Engineer: The site on this target, the bacterial UPF0102 protein D6795_19625, combines an exposed strand edge, aromatic and aliphatic side chains, and a helix bearing arginines. How does a 63-residue minibinder satisfy backbone hydrogen bonds, greasy surface and charge at once?

The target sequence: MQGKGQSLGRMGEERAVAYLERGGYEIVARNYRIRSGEIDIIARKGGILVFVEVKTRRSRTFGSGEESIDRAKQRQIAKTAAHYLQTLPPLERDIRFDVITVQISEGDVWISHIPDAFSTPEGTFYG

The starting binder: MTLEELKEILRRLGVFIDEDDKVFVFIEGKSFDEIPEEVRKFARENREAFIEVAREVKEERRQ

Analyst: All structures and binding outcomes here are computed, not measured. At the start, the binder's second strand pairs with the target's strand around V109, I111 and H113. Binder F16, F24 and F26 face the target helix carrying R15, Y19 and R22, while binder loop residue F32 lies against target W110 and its neighbours.

Engineer: The first design swaps binder residues K22→M + F32→Y. Is binding better, or not?

Analyst: Not. It's predicted to be worse. Methionine removes a positive charge near target R15 but only grazes V109. Tyrosine keeps target Q103 and W110 while losing F62, T101, I111 and S112. That lost packing may be the cost, though the swaps aren't separated. The start remains the current lead.

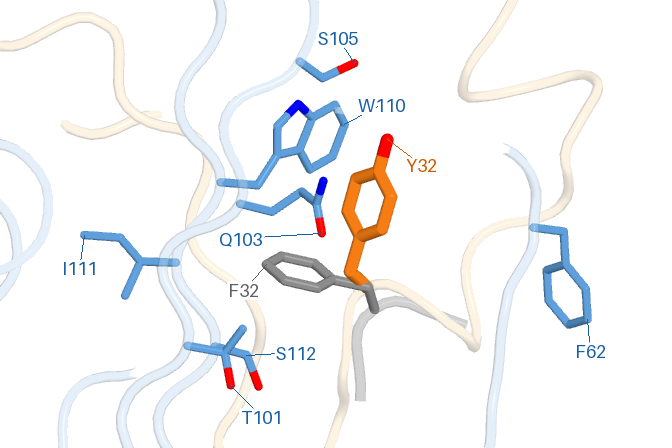
F32→Y near target Q103 and W110, with the old side chain gray, the new one orange and target residues blue. Here and below, any dashes link polar atoms that lie close in one sampled model; some don't hold up in repeat predictions, and the text doesn't count them.

Engineer: With I27→L + R40→F, is this a worse binder than the current lead?

Analyst: No, it's predicted to bind far better. Strand residue 27 keeps its backbone bonds to target I111 and H113 and now reaches W110. In the second helix, R40 has no steady contact, whereas phenylalanine also meets W110, although binder A43 loses it. Covering that large indole with hydrophobic groups plausibly helps. Both swaps carry forward.

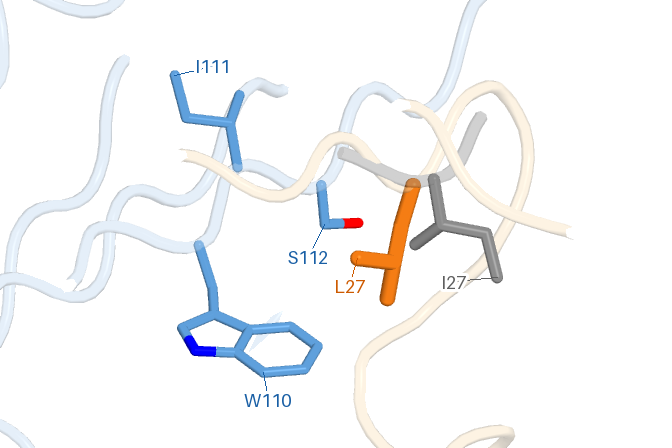
I27→L beside target W110, I111 and S112.

Engineer: True or false: F16→L strengthens binding.

Analyst: False; predicted binding gets far weaker. Either side chain on this first strand touches target R22, but leucine has no aromatic face to offer the arginine, which may matter. Binder V23 also loses its backbone bond to target G107, and L27 leaves W110.

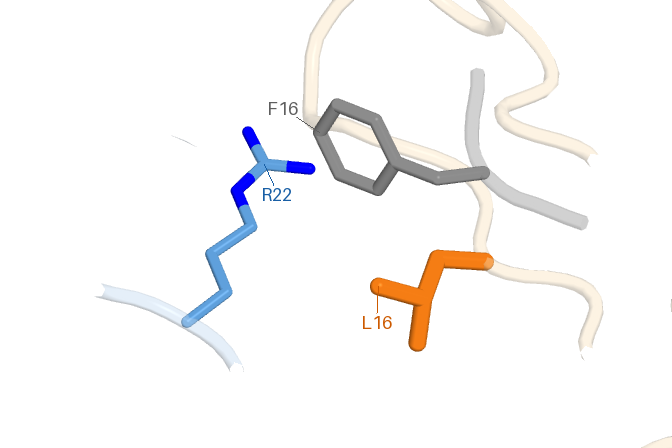
F16→L next to target R22.

Engineer: Does F24→N improve binding, or not?

Analyst: It doesn't; the prediction is worse. On the pairing strand, phenylalanine rests against target R15 and V109, which the smaller, polar asparagine hardly reaches. Nearby contacts rearrange, including a new salt bridge from binder R47 to target D108, but apparently don't compensate in this design.

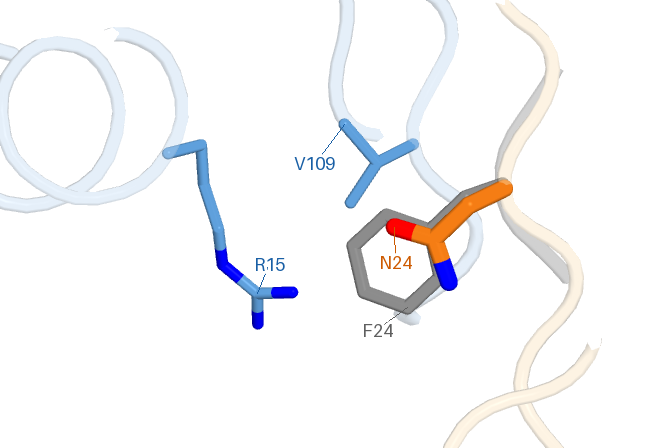
F24→N beside target R15 and V109.

Engineer: Is the binder worse after K22→Q + V25→Q?

Analyst: Yes, far worse in the model. Q22 removes the like charge near target R15 but makes little contact. Valine 25, a good strand former, bonds through its backbone to target V109 and I111 and touches W110. Glutamine gives all that up and hydrogen-bonds to Y19 instead, suggesting disrupted pairing.

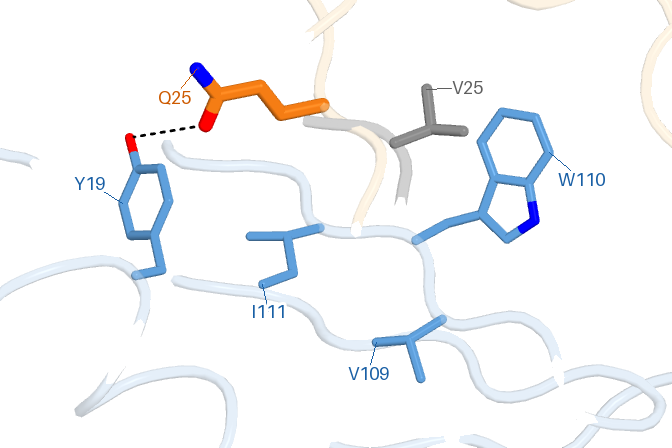
V25→Q among target Y19, V109, W110 and I111.

Engineer: True or false: F32→Y alone strengthens binding to the target.

Analyst: False; computed binding is far weaker. The added hydroxyl bonds to the target backbone at T101 and W110, but the ring stops packing against R57, F62, W110 and I111. Binder L27 and G29 also lose their backbone bonds to target H113. Accommodating the hydroxyl may pull the strand's end out of place.

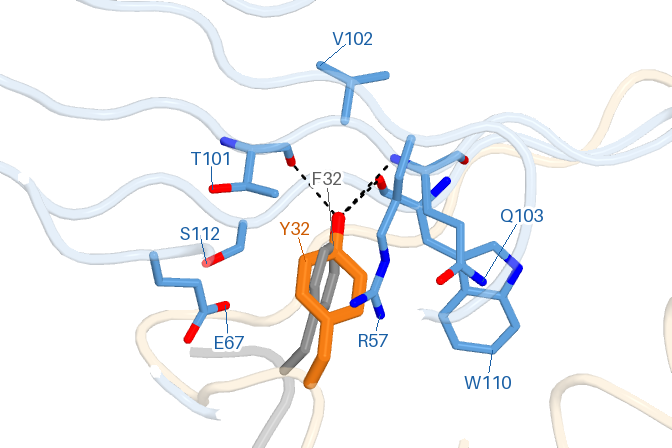
F32→Y with target T101, Q103, W110 and S112.

Engineer: Is binding better after F16→Y + L27→A, or not?

Analyst: Not. It's predicted to be far worse. Tyrosine still meets target R22. Alanine keeps the backbone pairing and the contact with target S112, but is too short to reach W110. Either that loss or the new hydroxyl could be responsible.

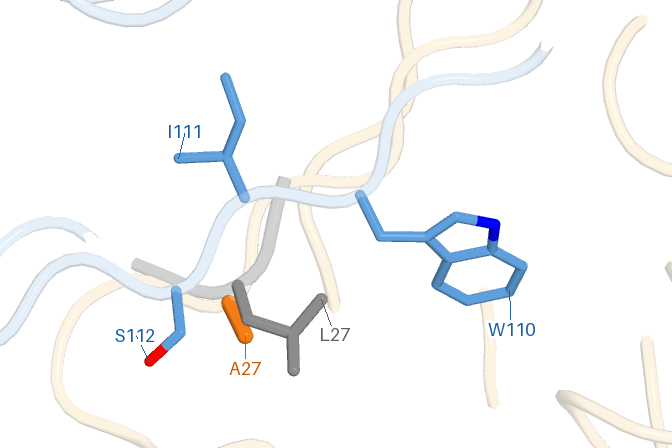
L27→A near target W110, I111 and S112.

Engineer: Does G29→F make a worse binder than the current lead?

Analyst: Yes, a far worse one by prediction. This loop residue keeps its backbone bond to target H113 and adds packing on P115, so contacts don't explain it. Perhaps the turn needs backbone angles that only glycine adopts easily.

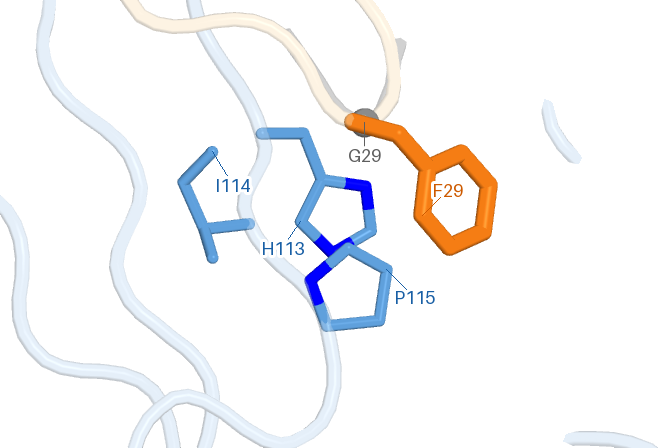
G29→F beside target H113, I114 and P115.

Engineer: True or false: F24→N + F26→Y + K30→M + A43→L strengthens binding.

Analyst: True, predicted binding improves. N24 now hydrogen-bonds to target R15. Its strand neighbour Y26 keeps target Y19 and I111 and adds R22. Loop residue M30 retains the backbone bond to target S112, and L43, on the second helix, reaches W110, though L27 leaves it. Since F24→N alone is unfavorable, its effect may depend on context, or the others may outweigh it. All four enter the current lead.

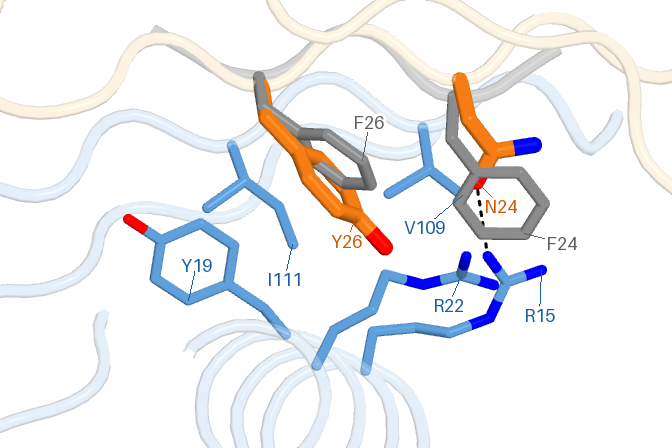
F26→Y and F24→N with target R15, Y19, R22, V109 and I111.

Engineer: Is binding better with V23→I + L27→F, or not?

Analyst: Not better; it's predicted to be about the same. I23 repeats valine's contacts with target D108 and V109. F27 preserves the pairing and adds packing on target I111, which binder F32 loses. These larger hydrophobic residues seem tolerated on the strand, but the lead stands.

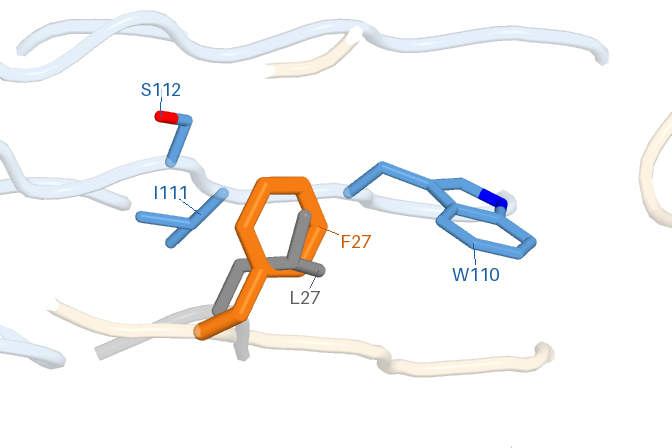
L27→F next to target W110, I111 and S112.

Engineer: Is the binder worse after F32→V?

Analyst: No, it's expected to bind about the same. Valine only brushes the patch that phenylalanine covers, but the loop finds polar contacts: binder S31 with target E67, D33 with R57, and the I35 backbone with R60. These may offset the missing ring. The lead keeps F32.

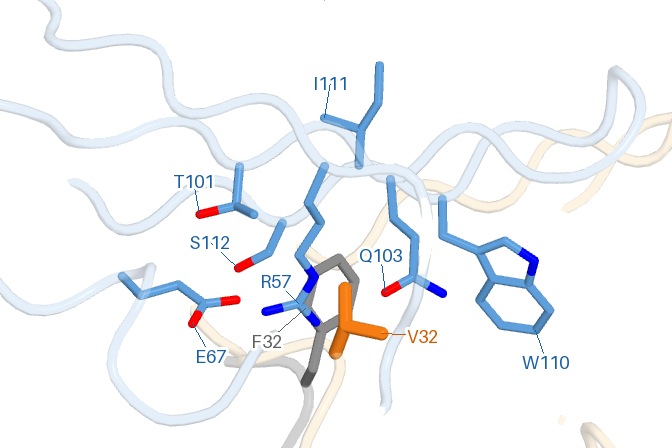
F32→V amid target R57, E67, Q103 and W110.

Engineer: True or false: V25→S + E28→R + F32→W + F40→L strengthens binding.

Analyst: False; predicted binding is far weaker. In the current lead, binder V25, F32 and F40 all touch target W110, and E28 touches Y19. The model cannot place the altered binder reliably, so there are no new contacts to interpret and no single swap to blame.

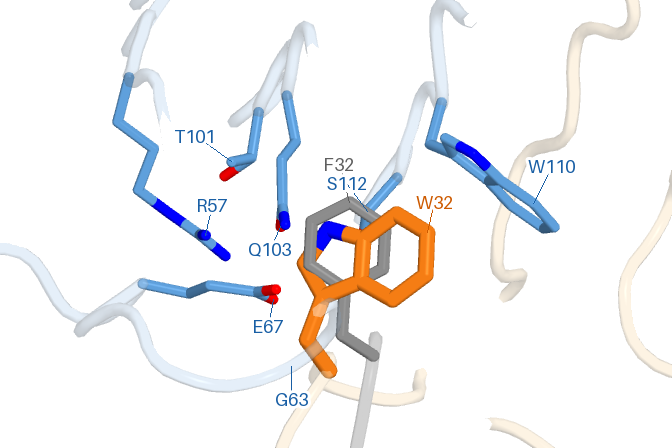
F32→W with target T101, Q103, W110 and S112.

Engineer: Does F32→K + F40→R improve binding, or not?

Analyst: It doesn't; the prediction is far worse. K32 abandons the ring's packing and puts a positive charge near target R57. R40 still touches target W110 but loses F62, and binder F50 leaves W110. Repulsion and reduced hydrophobic cover probably both count.

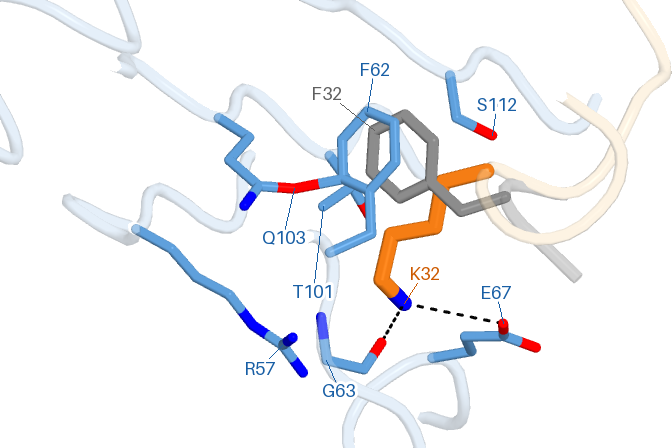
F32→K near target R57, F62 and E67.

Engineer: Is V25→P + F40→R a worse binder than the current lead?

Analyst: Yes, far worse in the model. Proline lacks a backbone NH, and position 25 loses its pairing with target V109 while keeping I111. R40 touches target F62 but not W110. Both the strand pairing and the cover over the indole suffer, so either could explain it.

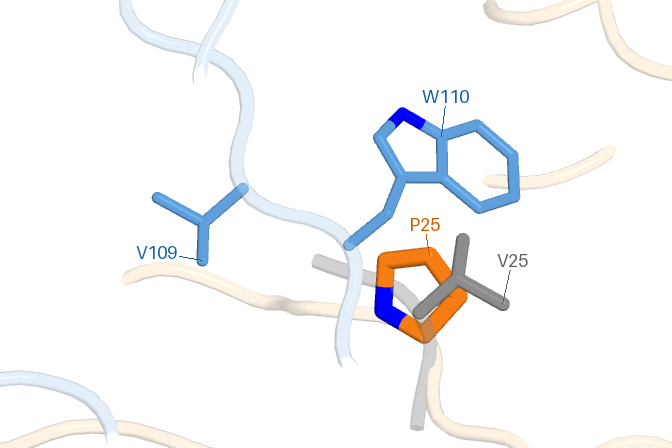
V25→P beside target V109 and W110.

Engineer: True or false: M30→F strengthens binding.

Analyst: False; predicted binding is essentially unchanged. Both residues bond to target S112 through the backbone, so the side chain seems to matter little here. Binder V39 gains contact with target W110, but the lead keeps methionine.

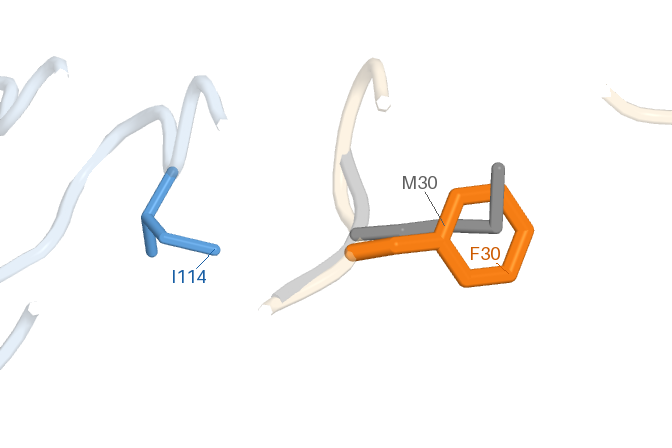
M30→F near target I114.

Engineer: Is binding better after F16→K + M30→K, or not?

Analyst: Not. It's predicted to be far worse. K30 retains the backbone bond to target S112, while K16 loses the ring's contact with R22 and finds no steady replacement. Lysine is a poor partner for arginine, and earlier leads carry K30, so position 16 is the likelier cause.

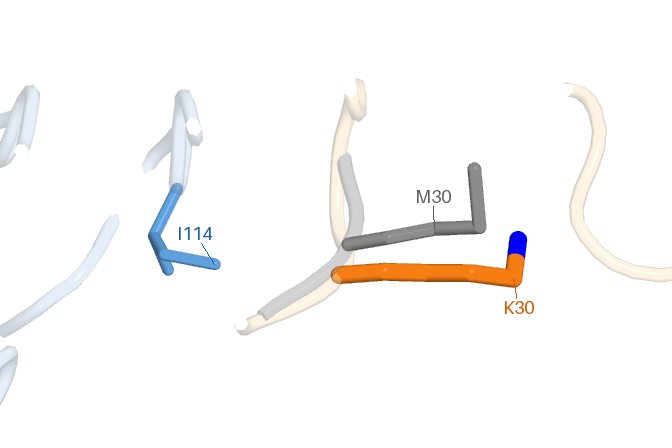
M30→K near target I114.

Engineer: Is the binder worse after V25→I + S31→K?

Analyst: Yes, computed binding is far worse. Isoleucine keeps valine's contacts. In the loop, residue 31 shifts from target E67 to I114, and binder F32 loses its backbone bond to E67. A displaced loop could explain it, but so could extra bulk at 25.

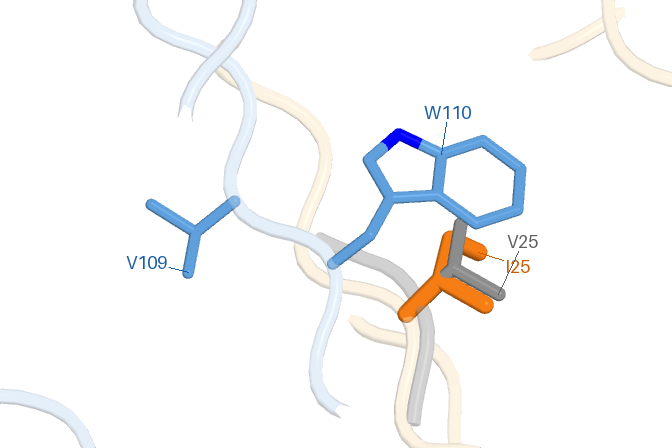
V25→I beside target V109 and W110.

Engineer: True or false: G14→D strengthens binding.

Analyst: True, binding is predicted to improve. Glycine on the first strand makes no steady contact, whereas aspartate forms a salt bridge with target R22, a natural match for the positively charged helix. Binder V39 also gains target W110, and L43 gains D108. This design becomes the current lead.

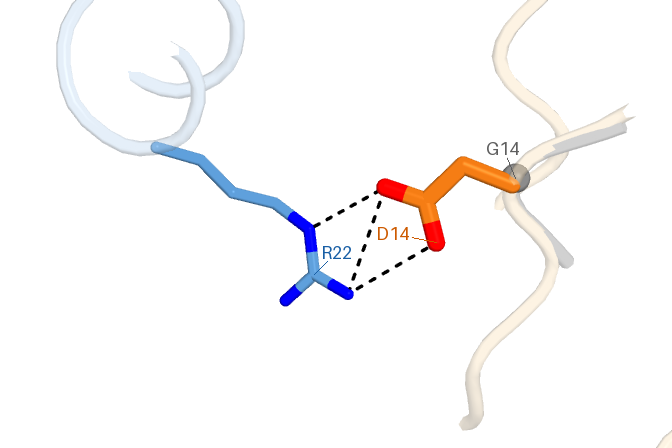
G14→D next to target R22.

Engineer: Is binding better with V25→I + Y26→K, or not?

Analyst: Not. The prediction is far worse. I25 again preserves valine's contacts. K26 keeps target Y19 but loses R22 and I111, and binder D14's salt bridge to R22 disappears. A cation replacing a ring near arginine is a plausible cause, though V25→I is never tested alone.

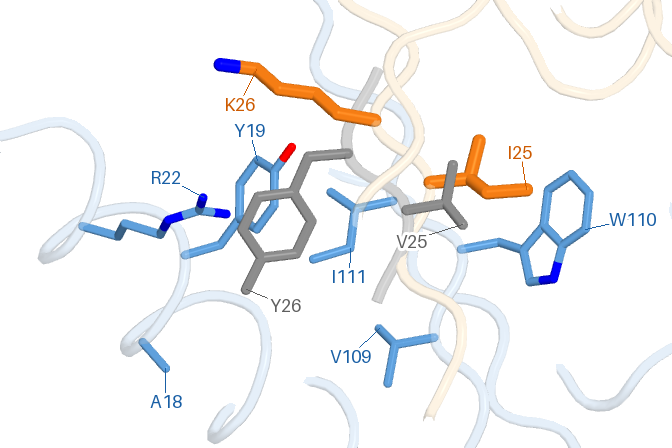
V25→I and Y26→K with target Y19, R22, W110 and I111.

Engineer: Which design is best overall?

Analyst: The one carrying G14→D + F24→N + F26→Y + I27→L + K30→M + R40→F + A43→L. It's predicted to bind far better than the start, with a confidently modelled interface.

Its sequence: MTLEELKEILRRLDVFIDEDDKVNVYLEGMSFDEIPEEVFKFLRENREAFIEVAREVKEERRQ

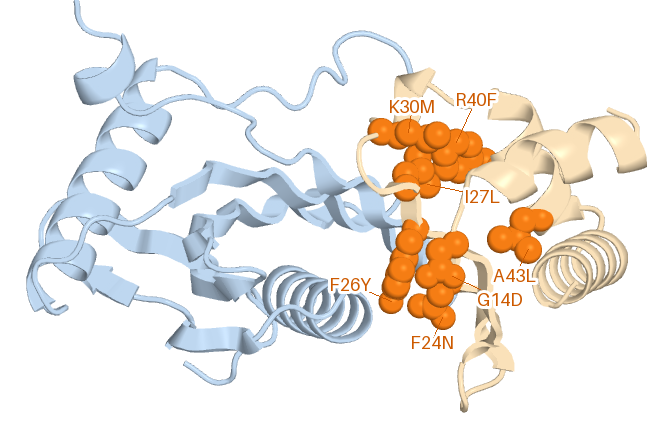
The whole final complex, with the target pale blue, the binder pale orange and side chains differing from the start as orange spheres.

Engineer: So what does this target want from a binder?

Analyst: The predictions favor unbroken backbone pairing from binder V23, V25, L27 and G29 to target V109, I111 and H113, with valine kept at 25 and glycine at 29. They favor hydrophobic cover around target W110, supplied by binder V25, F32, V39, F40 and L43. Facing the target helix, they favor phenylalanine at 16, an aromatic ring at 26 and aspartate at 14, all meeting R22. Salt bridges from binder D18 to target R15 and binder R47 to target D108 complete the modelled interface.

Binder positions 23 and 30 appear tolerant, 27 accepts leucine or phenylalanine, and 32 accepts valine. The predictions disfavor leucine at 16, tyrosine at 32 and phenylalanine at 29. With less certainty, because these swaps come in combinations, they also disfavor proline or polar residues at 25, alanine at 27, and positive charges at 16, 26, 32 or 40.